Editing a nanobody against a bacterial DUF374 domain-containing protein

Target sequence: MRLNNRFVLATAPGLISLVVRSLGWTIRFSTVGFEKAHDRWRHNLPSIFALWHQRLLMMPLAYRGNGLYVLISNHRDGELIARAVSHLGIHAIRGSATRGGTVGFRRMVEILRTGKDVAITPDGPRGPKWKAHKGAIILAKVAGVPILPVTYACSRQKVFNSWDNFILPAPFGRGAFVAGEPIDVPKDADEQTIESLRQLLETRLIEITRQAEELVRGRAS

Starting nanobody, numbered sequentially along the chain: QVQLQESGGGLVQAGGSLRLSCAASGTTDNILIMGWYRQAPGKEREFVATINDDGTPSYADSVKGRFTISRDNAKNTVYLQMNSLKPEDTAVYYCAVLRIVSRGYVRVYKYWGQGTQVTVSS

Predicted starting complex, target first:
């Protein structure tokens, strides 16, 4: 018997949230490049936040908007993840087990049109690492909403041996949240334009991640 | 403001070759993609070929192996070498340019040429 799926579902999300908040409290985070994000939040303008799957854990701590939604699969540990992000003030969109991609996409468009924000991991759910798929660009085109690339880095961390090399920050040290310029996607973008913007998003996500890493490095004394 | 000037169209027999050129002038910094589209009478405009600023080309399946796109960044000019032409290639060929501007937001602007007629007789 699994140790009480109900017990794990009742307690682990709160513990995960507590760990994220505690790490955030101990790490000296700076924030760079979020001026456009803050302006959009102040004016209730919807945005699509794009980030690498590797950089998910601490990103909720940078959010200052009026509602953030993420797509979470109906598979196995999705309920645990959905409850964990809820403790951090993030809403889950649950997809169907077999056809969740199309339903999830339509749901995200609907949410953006109500003035709320969406976050997407362009390299997810199965990678490969550092490769952005077109989904974020297509969502931006259909919804008429810009993509804001975002990331974080910490000076002290463990990197897991997973497809995304997931990062768990260690307590204390320095951190940085970095956003790139919002990317507008034309409503009439054709396939070639979408592919070029996909490559641009991929490049910008890599660049801001390197920038974040540089910000937390090299303050030895 | 980008201005596009196509040249090189004309009448050619099936199996023949043509080379299209398109020169971009005006504000030509940050041109990400240059390319060619075509529109046959009664049909929608369709993609033919594009080339990115790093030289990476992309082709429609109907022209692969017959058409070659190239770009001279110093002259802001894109070329389309069209070999083994078929009557089905008859269309108005449009040059297109995608330009990126970063001023707080990354914005994309697409510019079109006036088109040049290519006619392939059987």
């Amino acid at each position: 018997m699994r140790l009480n799926n109900r017990f794990v579902l009742a307690t682990a999300p709160g513990l995960i949230s507590l760990v994220v908040r505690s790490l955030g409290w101990t790490i000296r985070f700076s924030t760079v490049g979020f001026e456009k994000a803050h302006d959009r939040w102040r004016h209730n303008l919807p945005s699509i936040f794009a980030l690498w799957h590797q950089r998910l854990l601490m990103m909720p701590l940078a959010y200052r908007g009026n509602g953030l939604y993420v797509l979470i699969s109906n598979h196995r540990d999705g309920e645990l993840i959905a409850r964990a992000v809820s403790h951090l003030g993030i809403h889950a969109i649950r997809g169907s087990a077999t056809r969740g991609g199309t339903v999830g996409f339509r749901r995200m468009v609907e949410i953006l049109r109500t003035g709320k924000d969406v976050a997407i991991t362009p390299d997810g759910p199965r990678g490969p690492k550092w490769k952005a798929h077109k989904g974020a660009i297509i969502l931006a085109k259909v919804a008429g909403v810009p993509i804001l690339p975002v990331t974080y880095a910490c000076s002290r961390q463990k990197v897991f041996n997973s497809w995304d090399n997931f990062i768990l920050p260690a307590p204390f040290g320095r951190g940085a949240f970095v956003a790139g310029e919002p990317i507008d996607v034309p409503k009439d973008a054709d396939e070639q334009t979408i592919e070029s913007l996909r490559q641009l998003l991929e490049t910008r996500l890599i660049e801001i991640t390197r920038q974040a890493e540089e910000l937390v490095r090299g303050r030895a004394s | 403001q980008v201005q596009l000037q196509e040249s090189g169209g004309g009448l050619v027999q099936a199996g023949g070759s043509l080379r299209l050129s398109c020169a971009a002038s005006g504000t030509t910094d940050n041109i990400l993609i240059m390319g060619w589209y075509r529109q046959a009478p009664g049909k929608e405009r369709e993609f033919v070929a594009t080339i990115n600023d790093d030289g990476t080309p992309s082709y429609a399946d109907s022209v692969k192996g017959r058409f070659t796109i190239s770009r001279d960044n110093a002259k802001n000019t894109v070329y389309l070498q069209m070999n083994s032409l078929k009557p089905e290639d008859t269309a108005v060929y449009y040059c297109a340019v995608l330009r990126i501007v970063s001023r707080g937001y990354v914005r994309v602007y697409k510019y079109w040429g006036q088109g040049t007629q290519v006619t392939v007789s059987s």

All structures and binding effects here are computed, and only experiments could confirm them.

1. Binder Ser102 grazes target Glu181 and Arg204, while its CDR3 neighbor Gly104 hydrogen-bonds to that glutamate through its backbone. Does p.Ser102Lys + p.Gly104Phe bring about stronger binding than the starting sequence? No, predicted binding weakens sharply. No reliable binding position emerges, perhaps because the loop cannot accommodate the added bulk.

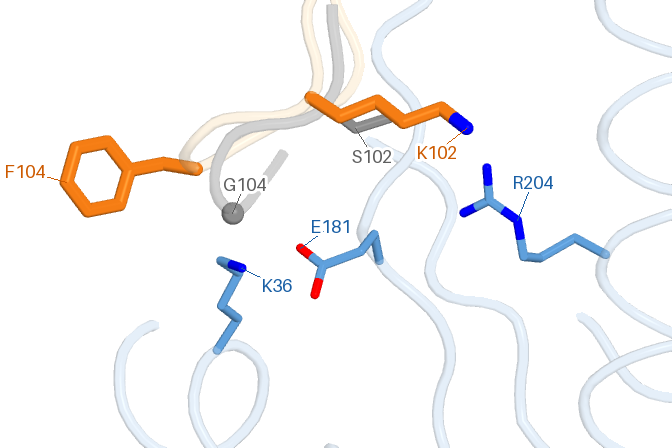
The edits p.Ser102Lys + p.Gly104Phe, with old side chains gray, new ones orange, and target Lys36, Glu181 and Arg204 blue. These views use one predicted model apiece and draw its polar contacts as dashes; the description keeps to bonds found in a majority of the models.

2. Binder Tyr105 rests against target Lys36, Pro146 and Pro182 and hydrogen-bonds to Arg40, whereas binder Ser102 makes only glancing contact. What is the expected affinity change for p.Ser102Ala + p.Tyr105Asn? A large decrease. The nanobody docks differently, its Ala102 against target Leu71 and Val103 and its Asn105 against target Gly124 and Pro125. Losing an aromatic anchor is a plausible cause, though neither edit is tested alone.

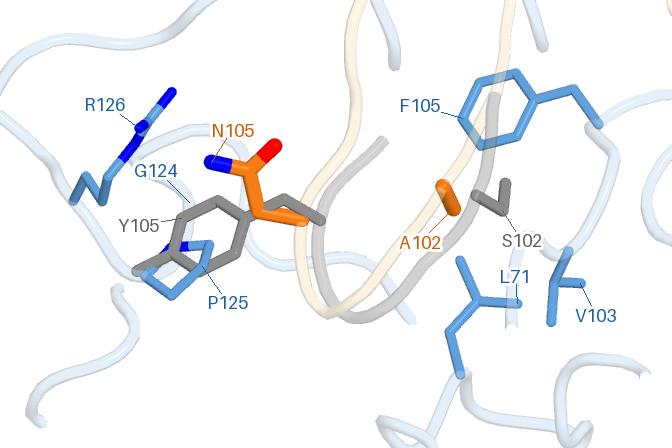
The old binder overlaid on the p.Ser102Ala + p.Tyr105Asn pose, near target Leu71, Val103, Gly124 and Pro125.

3. Should p.Gly104Ser, which replaces only the glycine bonded to target Glu181, be considered a gain-of-binding variant? No, it is predicted to lose much of its binding. Ser104 merely brushes target Lys36, Glu181 and Pro182, and a new hydrogen bond from binder Ser102 to the glutamate does not compensate. The loop may need a backbone shape that glycine adopts most easily.

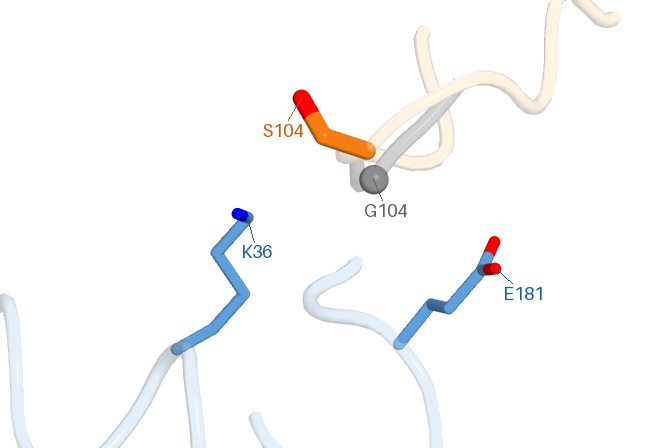
The edit p.Gly104Ser beside target Lys36 and Glu181.

4. Is p.Ser102Asn + p.Gly104Ser, which alters both of those binder residues near target Glu181, an improvement or a regression? A large predicted regression. The complex becomes uncertain, suggesting that asparagine cannot make up for the missing glycine.

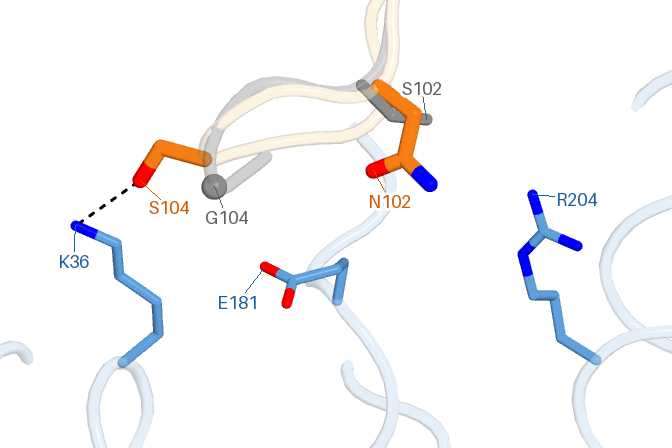
The edits p.Ser102Asn + p.Gly104Ser with target Lys36, Glu181 and Arg204.

5. Does p.Gly104Phe alone, at the backbone contact with target Glu181, improve binding? No, it makes modelled binding far worse. No dependable pose is found, so this edit could by itself account for the first variant's loss.

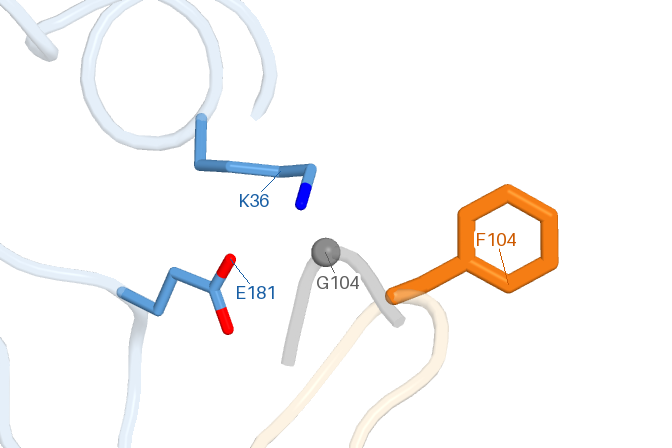
The edit p.Gly104Phe near target Lys36 and Glu181.

6. Binder Thr56 in CDR2 has no lasting target contact, while Val108 in CDR3 lies against target Pro186 and Leu197. Does p.Thr56Ser + p.Val108Pro bring about stronger binding than the parent sequence? Yes, stronger binding is predicted, and both edits are carried forward. Ser56 stays clear, Pro108 keeps valine's partners, and binder Val106 gains packing against target Glu181. Proline may stiffen the loop in its bound shape, although the edits' effects cannot be separated.

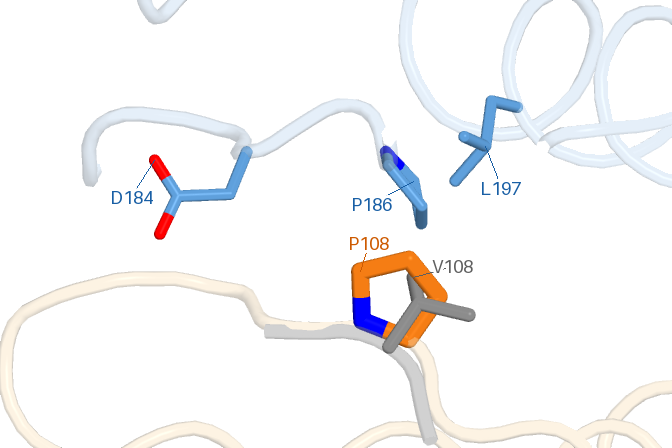
The edit p.Val108Pro with target Asp184, Pro186 and Leu197.

7. Binder Val106 touches target Glu181 and Ile183 and pairs backbones with Pro182 and Asp184; binder Pro108 meets target Pro186 and Leu197. What affinity change is expected for p.Val106Tyr + p.Pro108Tyr? A steep decrease. The nanobody cannot be placed reliably, possibly because the rings are too large for this close-fitting stretch.

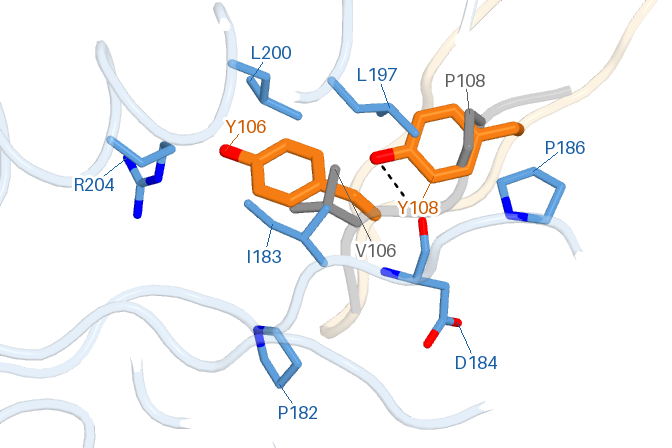
The edits p.Val106Tyr + p.Pro108Tyr among target Pro182, Ile183, Asp184, Pro186 and Leu197.

8. Binder Ile100 skims target Leu197 and Leu200, and binder Arg107 forms a salt bridge with target Asp184. Should p.Ile100Val + p.Arg107Glu count as a gain-of-binding variant? No, computed binding falls heavily. No convincing complex remains. Repulsion between glutamate and the target aspartate is a likely reason, though trimming Ile100 may contribute.

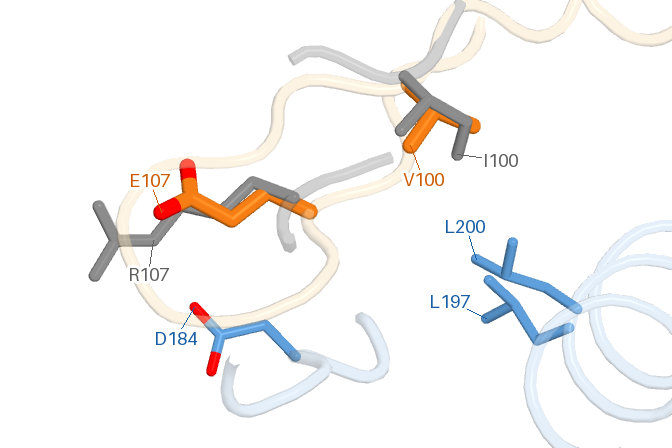
The p.Ile100Val + p.Arg107Glu variant overlaid on the earlier pose, with target Asp184, Leu197 and Leu200.

9. Binder Arg103 in CDR3 makes no consistent target contact. Is p.Arg103Ser an improvement or a regression? A severe predicted regression. The pose becomes uncertain, which the contacts do not explain.

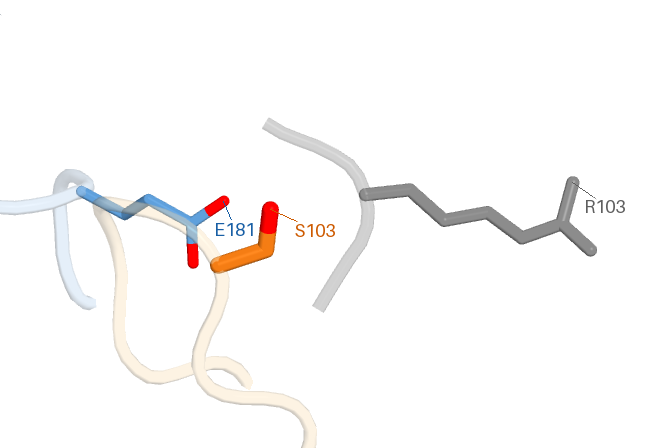
The p.Arg103Ser variant overlaid on the earlier pose, near target Glu181.

10. Does p.Asp54Asn, at a CDR2 position without a regular target partner, improve binding? No, the prediction is roughly neutral, and the parent sequence stays. Asn54 also finds no partner, so this charge seems to matter little.

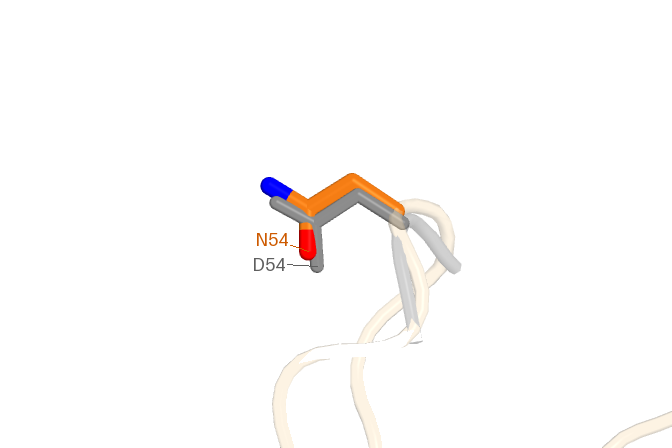
The edit p.Asp54Asn, with no target residue close enough to draw.

11. Binder Ile33 in CDR1 now only brushes Ser196 on a target helix. Does p.Ile33Ser bring about stronger binding than the parent sequence? Yes, predicted binding strengthens, and the edit is kept. Ser33 hydrogen-bonds to target Ser196, binder Leu32 gains contact with target Leu200, and framework Tyr37 settles against target Gln192 and bonds to its backbone. A small hydroxyl side chain probably suits this polar spot and lets its neighbors approach.

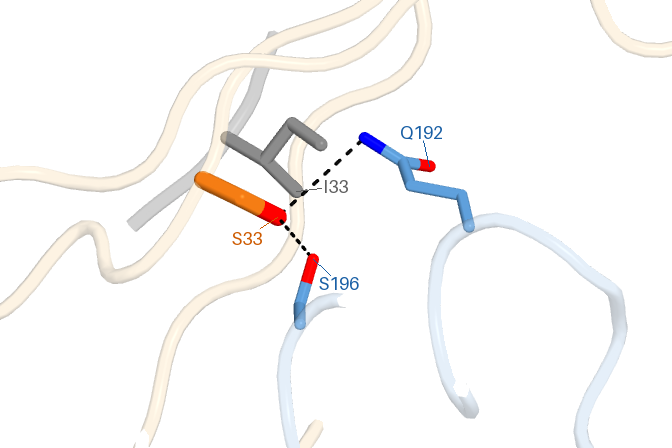
The edit p.Ile33Ser with target Gln192 and Ser196.

12. Binder Ser33 bonds to target Ser196, while Lys110 in CDR3 forms a salt bridge with target Asp190 and a hydrogen bond with Gln192. What is the expected affinity change for p.Ser33Leu + p.Lys110Gly? A decrease. Leu33 leans on target Gln192, Gly110 loses touch, and the recent gains at binder Leu32 and Tyr37 disappear. Both edits remove polar interactions, so either could be responsible.

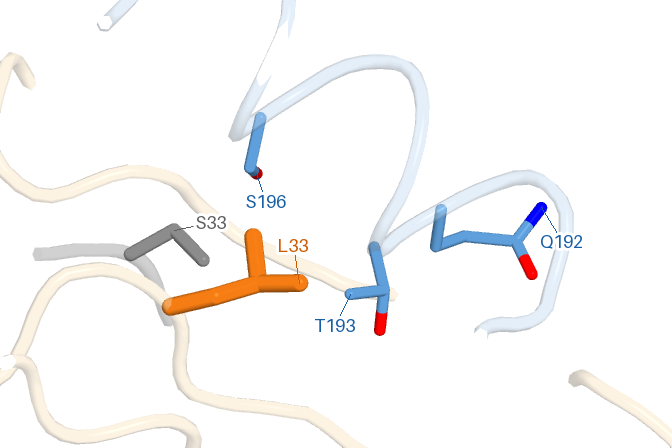
The edit p.Ser33Leu beside target Gln192, Thr193 and Ser196.

13. Binder Val106 lies along the target loop from Glu181 to Asp184, whose aspartate pairs with binder Arg107. Should p.Val106Ser + p.Arg107Asn be considered a gain-of-binding variant? No, modelled binding is about level, and neither edit is kept. Ser106 retains the backbone pairing and hydrogen-bonds to target Glu181 and Arg204, while Asn107 bonds to target Asp184. These gains may offset the lost salt bridge and contacts lost by binder Leu32 and Asn52.

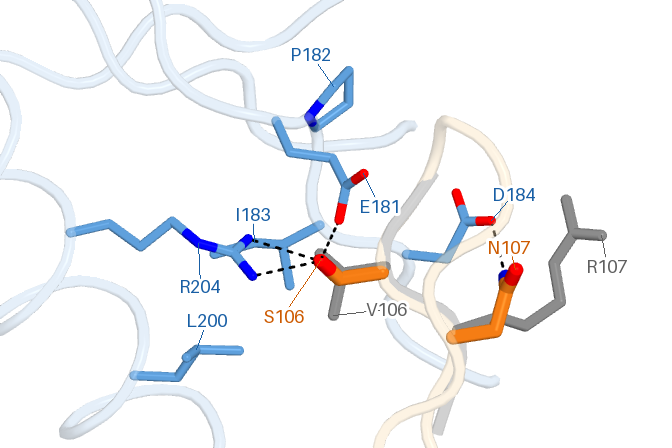
The edits p.Val106Ser + p.Arg107Asn with target Glu181, Ile183, Asp184 and Arg204.

14. Binder Leu32 sits against target Ser196 and Leu200, and binder Asp54 now grazes target Gln199 and Thr203. Is p.Leu32Arg + p.Asp54Tyr an improvement or a regression? A predicted regression. Arg32 scarcely reaches target Leu200, Tyr54 finds no stable partner, and binder Ser33 loses its bond to target Ser196. Arginine may be a poor match for the nonpolar leucine, though the tyrosine could share responsibility.

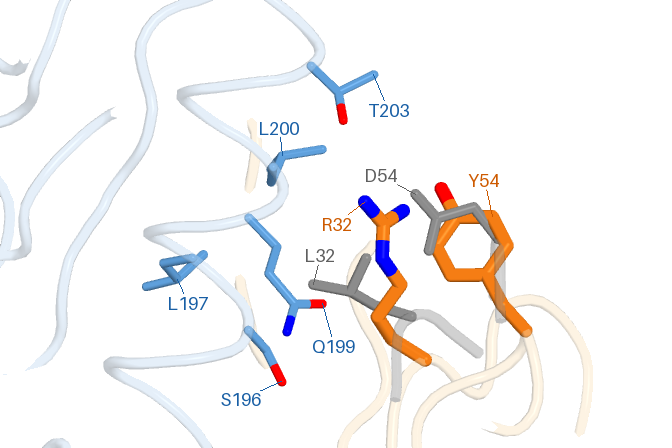
The edits p.Leu32Arg + p.Asp54Tyr near target Ser196, Gln199, Leu200 and Thr203.

15. Does p.Arg107Gly, at the salt bridge to target Asp184, improve binding? No, it makes predicted binding much worse. Gly107 loses contact, the nanobody shifts, and its Tyr37 gives up hydrogen bonds to target Asp190 and Gln192, despite new CDR2 contacts elsewhere. Since asparagine is tolerated alongside Ser106, position 107 seems to need a side chain that engages the aspartate, though not necessarily a charged one.

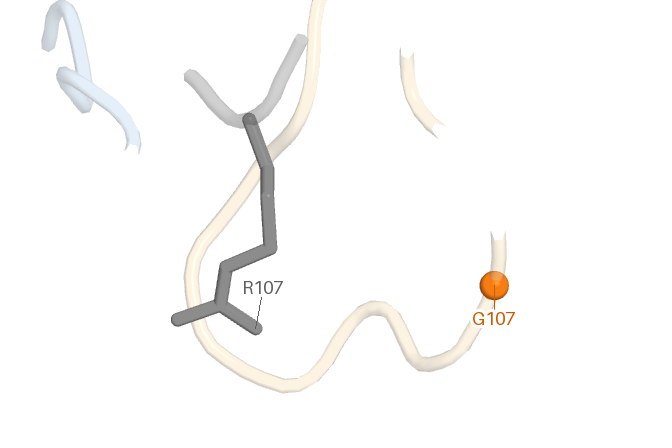
The old binder overlaid on the p.Arg107Gly pose, with no target residue near enough to draw.

16. Binder Gly104 now lightly touches target Lys36, Glu181 and Pro182. Does p.Gly104Thr bring about stronger binding than the parent sequence? No, computed binding weakens. Thr104 presses against target Lys36, but binder Val106 loses its packing with target Glu181. As with serine and phenylalanine, a side chain here may distort the loop.

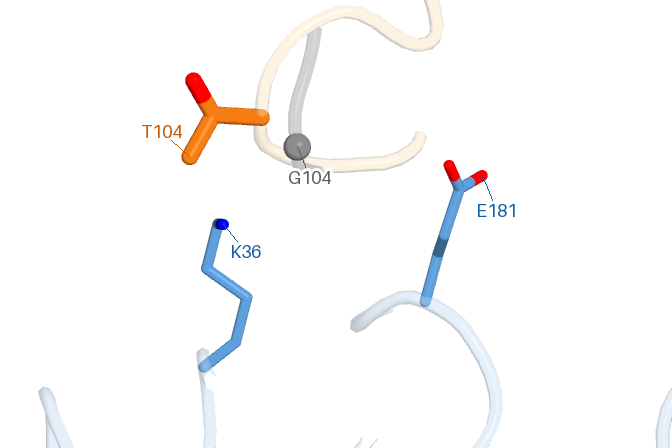
The edit p.Gly104Thr beside target Lys36 and Glu181.

17. The backbone of binder Ala96 hydrogen-bonds to target Gln192, and binder Val106 contacts target Glu181 and Ile183. What affinity change is expected for p.Ala96Leu + p.Val106Glu? A decrease. Glu106 keeps the backbone pairing and forms a salt bridge with target Arg204, but lies near the like-charged target Glu181. Binder Leu96 and Tyr37 no longer engage target Gln192. Repulsion, added bulk or both may outweigh the new bridge.

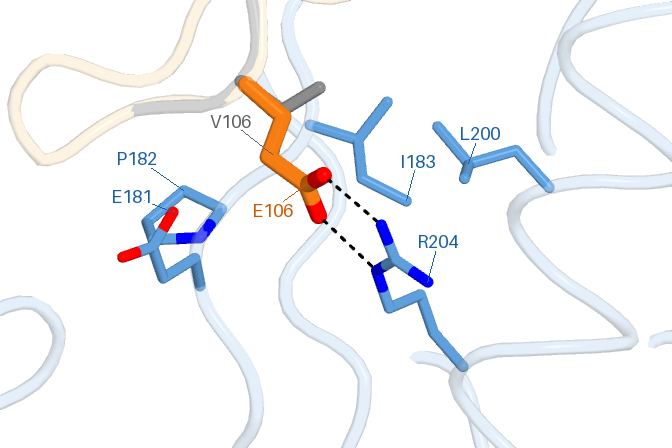
The edit p.Val106Glu with target Glu181, Pro182, Ile183 and Arg204.

The best design overall is p.Ile33Ser + p.Thr56Ser + p.Val108Pro, with a confidently modelled interface and far better predicted binding than the start.

Its sequence: QVQLQESGGGLVQAGGSLRLSCAASGTTDNILSMGWYRQAPGKEREFVATINDDGSPSYADSVKGRFTISRDNAKNTVYLQMNSLKPEDTAVYYCAVLRIVSRGYVRPYKYWGQGTQVTVSS

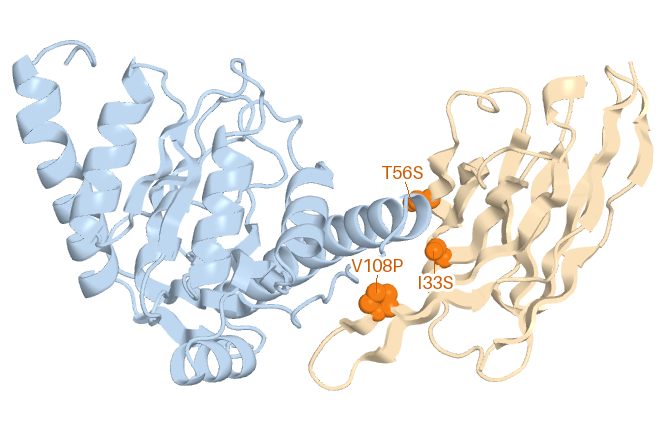
The whole final complex, with the target pale blue, the binder pale orange, and side chains that differ from the start as orange spheres.

What does this target want from a binder? The predictions favor a CDR3 that follows the target loop from Glu181 to Pro186, pairing backbones through binder position 106, where valine fits and serine is tolerated alongside Asn107. Around it, they favor glycine at 104, tyrosine at 105, a partner for target Asp184 at 107, compact proline at 108, and lysine at 110 facing target Asp190.

Along the target helix, they favor small, polar binder Ser33 opposite target Ser196 and nonpolar binder Leu32 against target Leu200. Binder Tyr37, Phe47, Thr50 and Ala96 surround target Gln192, and binder Asn52 bonds to target Ser196 and Gln199.

The predictions discourage replacing binder Gly104, or Arg103 despite its lack of steady contacts, and leaving position 107 without a side chain. On the weaker evidence of paired edits, they also disfavor large rings at 106 and 108, and acidic side chains facing target Glu181 or Asp184.